Replacements in a minibinder against a Bryobacteraceae regulator

The target is a helix-turn-helix transcriptional regulator from Bryobacteraceae.

Target sequence: MTAPKQYPGGVKATLDTERTAKILAAVGDPIRLRFVQALLAETEMSSSAAAETLGVSLALLCHHARILVDAGVVGKRKEAQTAYYSLNRKILRDSLKGLV

Starting binder sequence: DEEEEEDDEEILDEMEEALEKLAAYLEESASAEAAEDIRLARRYLKQVRYMKRMPNVDPDAIMILLISLLSLAHRVINQ

A model of the two together, with the target as the first chain:
Amino acid sequence: MTAPKQYPGGVKATLDTERTAKILAAVGDPIRLRFVQALLAETEMSSSAAAETLGVSLALLCHHARILVDAGVVGKRKEAQTAYYSLNRKILRDSLKGLV
Amino acid sequence: DEEEEEDDEEILDEMEEALEKLAAYLEESASAEAAEDIRLARRYLKQVRYMKRMPNVDPDAIMILLISLLSLAHRVINQ
Repeated sequence: MTAPKQYPGGVKATLDTERTAKILAAVGDPIRLRFVQALLAETEMSSSAAAETLGVSLALLCHHARILVDAGVVGKRKEAQTAYYSLNRKILRDSLKGLV
Repeated sequence: DEEEEEDDEEILDEMEEALEKLAAYLEESASAEAAEDIRLARRYLKQVRYMKRMPNVDPDAIMILLISLLSLAHRVINQ
């Protein structure tokens, strides 16, 4: 049986329904969308650099970063006492398969 | 030289298919609120088709367009 293909209004995430919905919700916020776009332009961003770039408080940045990390859209690594964020391109790519 | 870059052709094909489905869905709704979303979907579709004709597409350009597509899909689902 071929993979099910659904229109976006009735979108079915095939094998990853909950994951796809979480990814879409994570990138569907204006601040988080700008964060993701900034991470395309930069290889990595520290928490403070991301907050400065987005014009938001560090607390608000960390809140949004946590949502993106929980969805798998953004990866987080720590080096010494600094957190760095990067984009998980494969996860974004895989979410597209839930739409076709 | 070509390792896993076959995936770029596959992703562009899938993006085109997704955008065609989004546009068709929105056109069936025939709502005034969908008019802007239809224009965006068709603009992104034109960009995807242009990229498919290019011999070497910048992977970052593909990702930028993918992110735009996902944002549009989220908005359409939540109308």

All structures and outcomes here are model predictions, and none comes from an experiment.

The first candidate, A30G with D60N, shows greatly reduced predicted binding and yields no reliable complex. Binder A30 lies in a loop without lasting target contact, while D60, on helix 3, forms a salt bridge with target R89. Asparagine removes that charge and glycine may loosen the loop, so either could be responsible. The starting design remains the baseline.

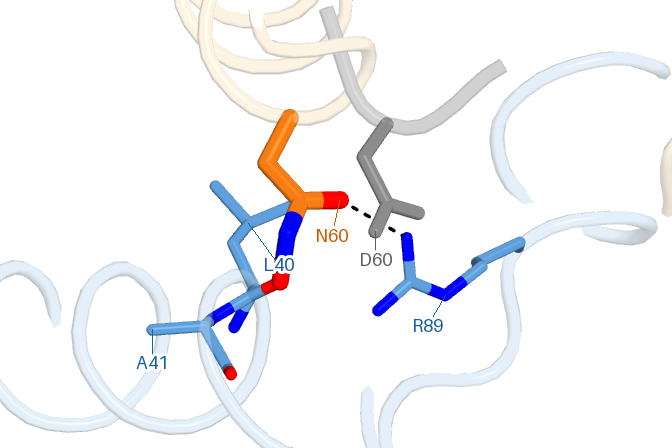
D60N beside target L40, A41 and R89, with the old side chain gray, the new one orange and target residues blue. In every panel, a dashed line is a polar contact in that particular model; some don't hold up in repeat predictions, and the text doesn't count them.

With I64F and L66I on helix 3, predicted affinity increases relative to the baseline. F64 keeps the isoleucine's contact with target L40 and also reaches Q37. I66 holds on to target L92 and L96 and adds R93, which binder M63 now meets too. Fuller coverage of this surface may explain the gain, though neither replacement can take sole credit. Both carry forward.

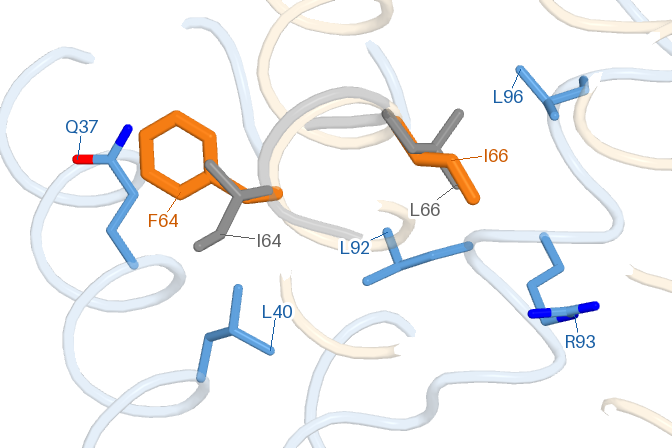
L66I and I64F with target Q37, L40, L92, R93 and L96.

Binding by the E6A and L70G variant is predicted to trail the baseline badly, with no trustworthy placement on the target. Binder E6 is a loop residue with no regular partner, whereas L70 rests against target L24. Glycine strips away that hydrophobic side chain and tends to destabilize helices, making it the likelier cause.

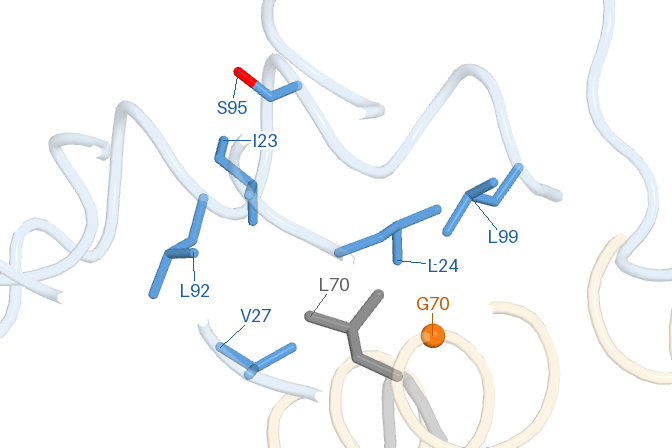
L70G among target I23, L24, V27, L92, S95 and L99.

The binder bearing K21R and I67V underperforms the baseline in prediction. On helix 1, K21 grazes target L99 and V100, and arginine grazes only V100. On helix 3, I67 lies against target V36 and L92, but the shorter valine keeps only V36. That lost hydrophobic reach is a plausible cause, though K21R may contribute.

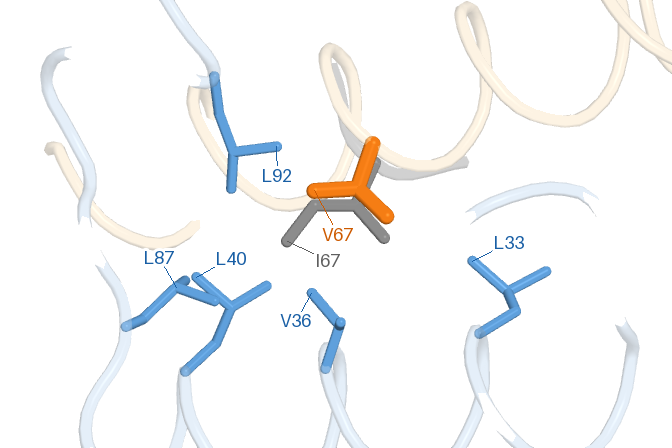
I67V among target L33, V36, L40, L87 and L92.

The E14Q and L70E variant shows much weaker computed binding, and its position on the target is uncertain. In the baseline, binder E14 on helix 1 contacts target L96, and L70 contacts L24. Glutamine keeps the shape of E14 but not its charge. Glutamate at 70 puts a charge into hydrophobic surroundings, which is probably costly.

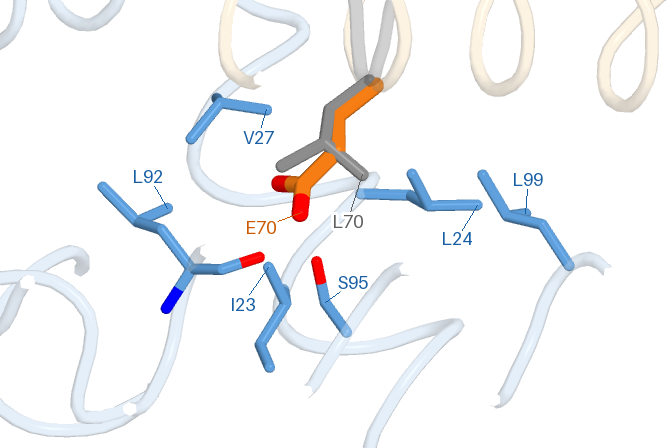
L70E laid onto the baseline pose, among target I23, L24, V27, L92, S95 and L99.

With M63F alone, predicted affinity falls far below the baseline. The binder's methionine fits against target L40, R89, L92 and R93. Phenylalanine loses L92, and the binder settles in a different position. A rigid ring may suit this spot less well than a flexible chain.

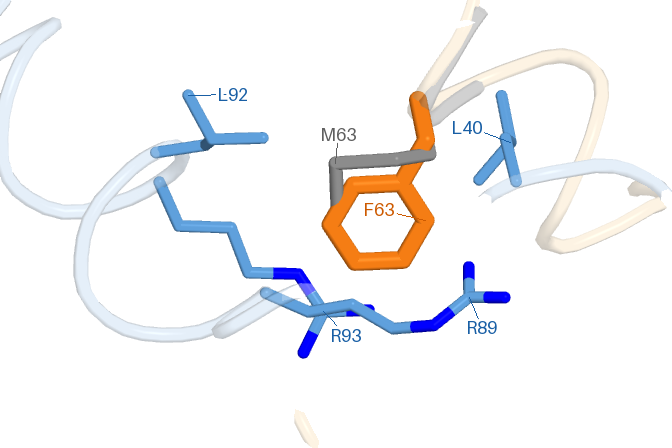
M63F with target L40, R89, L92 and R93.

Modelled binding by the F64W and A73V variant lags far behind the baseline, and no dependable complex emerges. Binder F64 had covered target Q37 and L40, and A73 had sat against L99. Both replacements add bulk to the contact face of helix 3, so crowding at either site is possible.

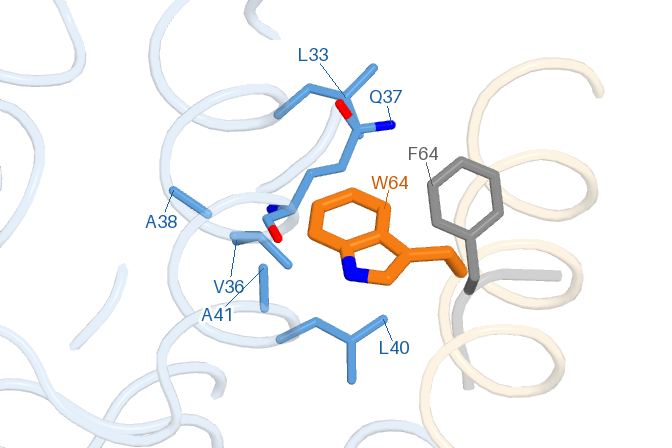
F64W laid onto the baseline pose, near target L33, V36, Q37, A38, L40 and A41.

The binder bearing S68E is predicted to outperform the baseline by a wide margin. Serine at this helix 3 position has no persistent target contact, and glutamate only brushes target Q37. So light a contact does not explain the gain, although glutamate's greater helix propensity might help. S68E joins I64F and L66I in the baseline.

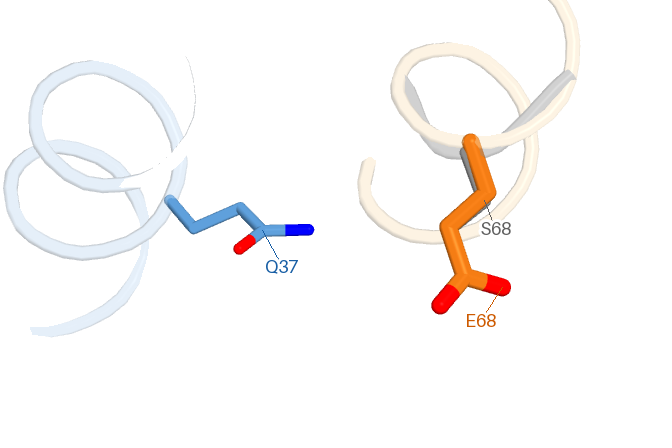
S68E beside target Q37.

The D60V and F64S variant shows sharply reduced predicted binding. Binder D60 had contacted target L40 and paired with R89, while valine loses the salt bridge and only skims L40. S64 gives up the ring's contact with L40 for a hydrogen bond to Q37. New contacts appear from binder E14, I67 and H74 to target K97, L40 and A25, respectively, but apparently do not compensate.

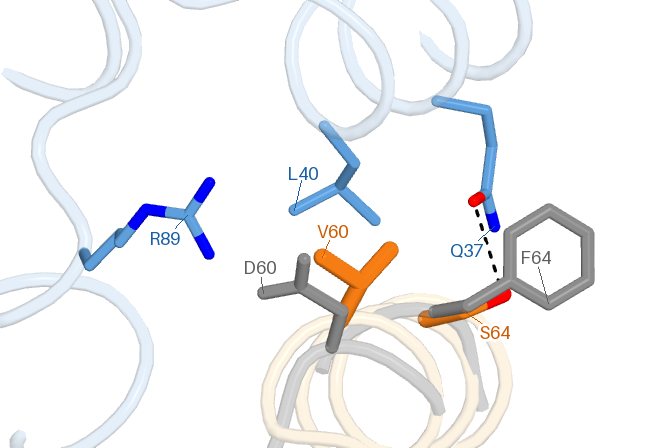
F64S and D60V with target Q37, L40 and R89.

With L26A on helix 1, computed affinity drops steeply, and the binder cannot be placed with confidence. L26 has no stable contact with the target, so the interface offers no explanation. The leucine may instead support the binder's own fold.

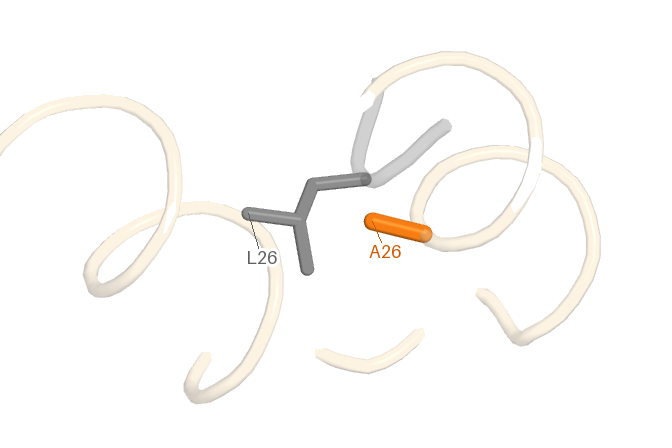
L26A, with no target residue close enough to be drawn.

Binding by the E17D variant is expected to trail the baseline. Binder E17 on helix 1 lies against target V100, which the shorter aspartate hardly reaches. Binder E14 also loses target L96. Since the charge is unchanged, reduced reach or aspartate's poorer fit in a helix is the likely cost.

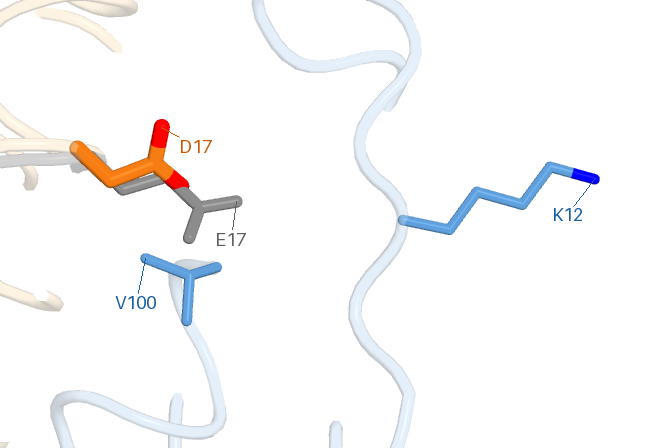
E17D near target K12 and V100.

The binder bearing A18P and D60E does far worse than the baseline in prediction. P18 presses against target L99 and V100, which alanine only grazed. E60 keeps the salt bridge to target R89 but leaves L40. Binder E14 loses both target L96 and K97, and L69 takes over from A73 against target L99. Proline may distort helix 1, although its effect cannot be separated from that of D60E.

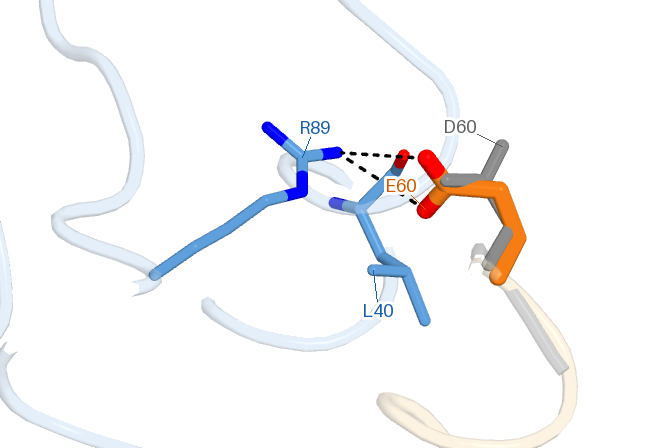
D60E with target L40 and R89.

The E17V and L70F variant shows reduced predicted binding. V17 still meets target V100, and F70 spreads from target L24 to I23, L92, S95, L96 and L99. Binder D8 gains a salt bridge to target R93, I11 reaches L96, and L69 displaces A73 as the partner of L99. More contact is not necessarily a better fit: the ring may force neighbours to adjust, or valine may weaken helix 1.

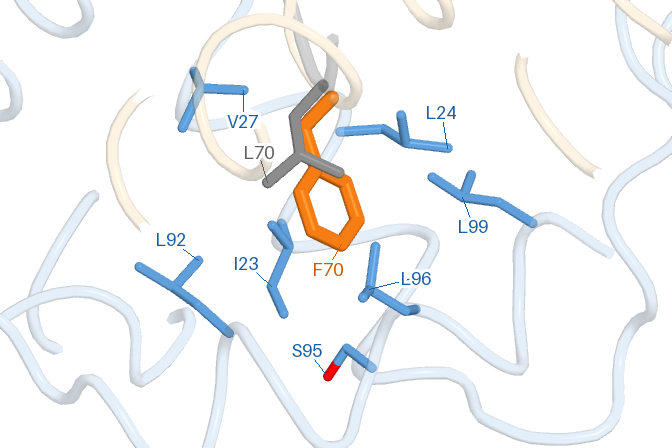
L70F among target I23, L24, V27, L92, S95, L96 and L99.

With M63F, now on the baseline containing E68, predicted affinity decreases. This time the ring keeps the methionine's partners, target L40, R89, L92 and R93. Binder I67 gains target L33 and Q37, and L70 gains L92, but the E14 salt bridge to K97 and the I66 contact with R93 disappear. The ring again seems to fit only by disturbing the surrounding interface.

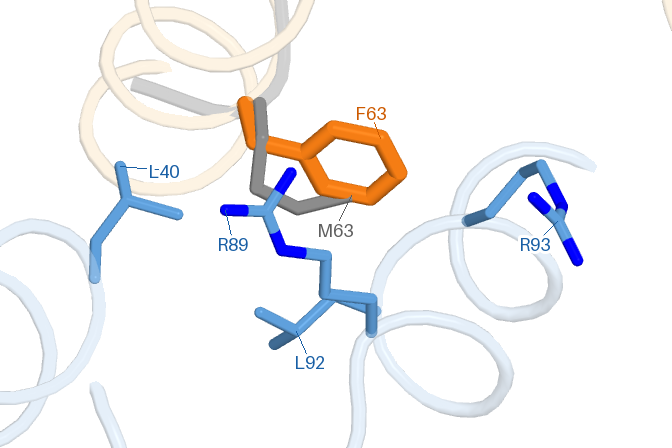
M63F with target L40, R89, L92 and R93.

Computed binding by the D7E and H74N variant falls short of the baseline. Binder loop position 7 has no consistent target partner with either residue. On helix 3, N74 meets target L24 and G28 just as histidine does. The contacts leave the loss unexplained, though asparagine offers less surface than the ring.

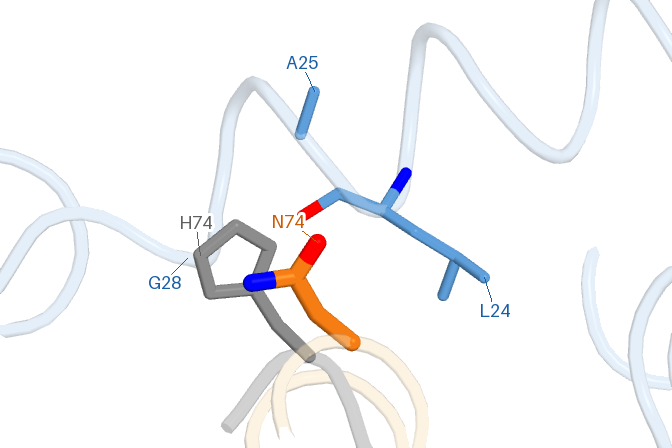
H74N beside target L24, A25 and G28.

The binder bearing E14Q and L69I is predicted to underperform the baseline severely, with no credible bound arrangement. Binder E14 and L69 both rest against target L96, and E14 also pairs with K97. Glutamine cannot form that salt bridge, and isoleucine branches closer to the backbone than leucine. Either could unsettle the fit around L96.

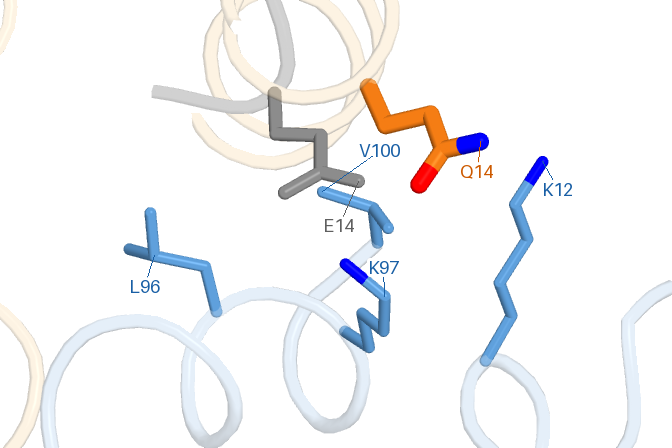
E14Q laid onto the baseline pose, near target K12, L96, K97 and V100.

The E17Y and E68N variant shows greatly reduced modelled binding. Y17 keeps the contact with target V100, and N68 forms a hydrogen bond to Q37, which glutamate only brushed. Binder E14 loses target L96. The new bond is apparently outweighed, perhaps by that loss, the removal of negative charge or asparagine's low helix propensity.

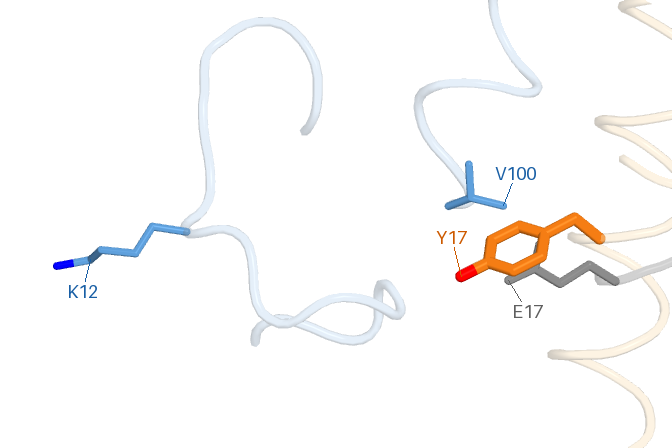
E17Y near target K12 and V100.

The best design overall carries I64F, L66I and S68E. It is predicted to bind far better than the starting design, and its interface is modelled with confidence.

Final binder sequence: DEEEEEDDEEILDEMEEALEKLAAYLEESASAEAAEDIRLARRYLKQVRYMKRMPNVDPDAIMFLIIELLSLAHRVINQ

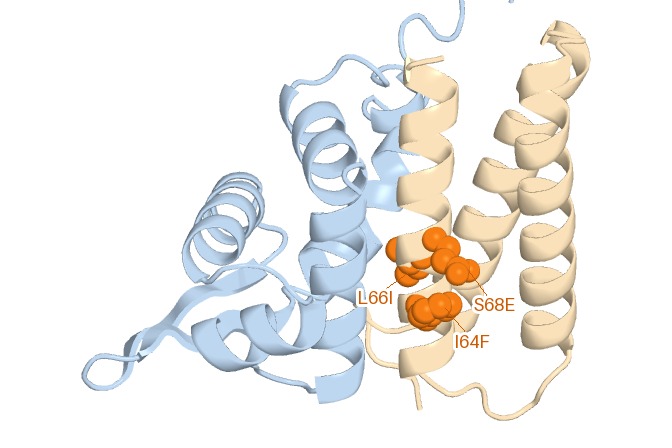
The final complex, with the target pale blue, the binder pale orange and side chains that differ from the start shown as orange spheres.

For this target, the predictions favor a largely hydrophobic face on binder helix 3. Flexible M63 lies against target L40, R89, L92 and R93, with F64 on L40 and I66 on L92, R93 and L96. Medium aliphatic side chains continue the face: I67 on target V36 and L92, L69 on L96, and L70 on L24. Small A73 meets target L99, and H74 covers L24 and G28. Binder S71 and I77, against target L33 and L15, are untested, as are I11 and M15, against R93 and L96.

Around that face, the predictions favor acidic binder residues: D60 paired with target R89, E14 paired with K97, E17 against V100 and E68 near Q37. They also favor keeping L26, away from the interface.

Single replacements argue against phenylalanine at binder position 63, aspartate at 17 and alanine at 26. Paired replacements give less certain warnings against glycine, charge or a ring at 70, tryptophan or serine at 64, valine at 67, proline in helix 1, and changes to D60 or E14. Extra contacts or a hydrogen bond to target Q37 do not guarantee better predicted binding.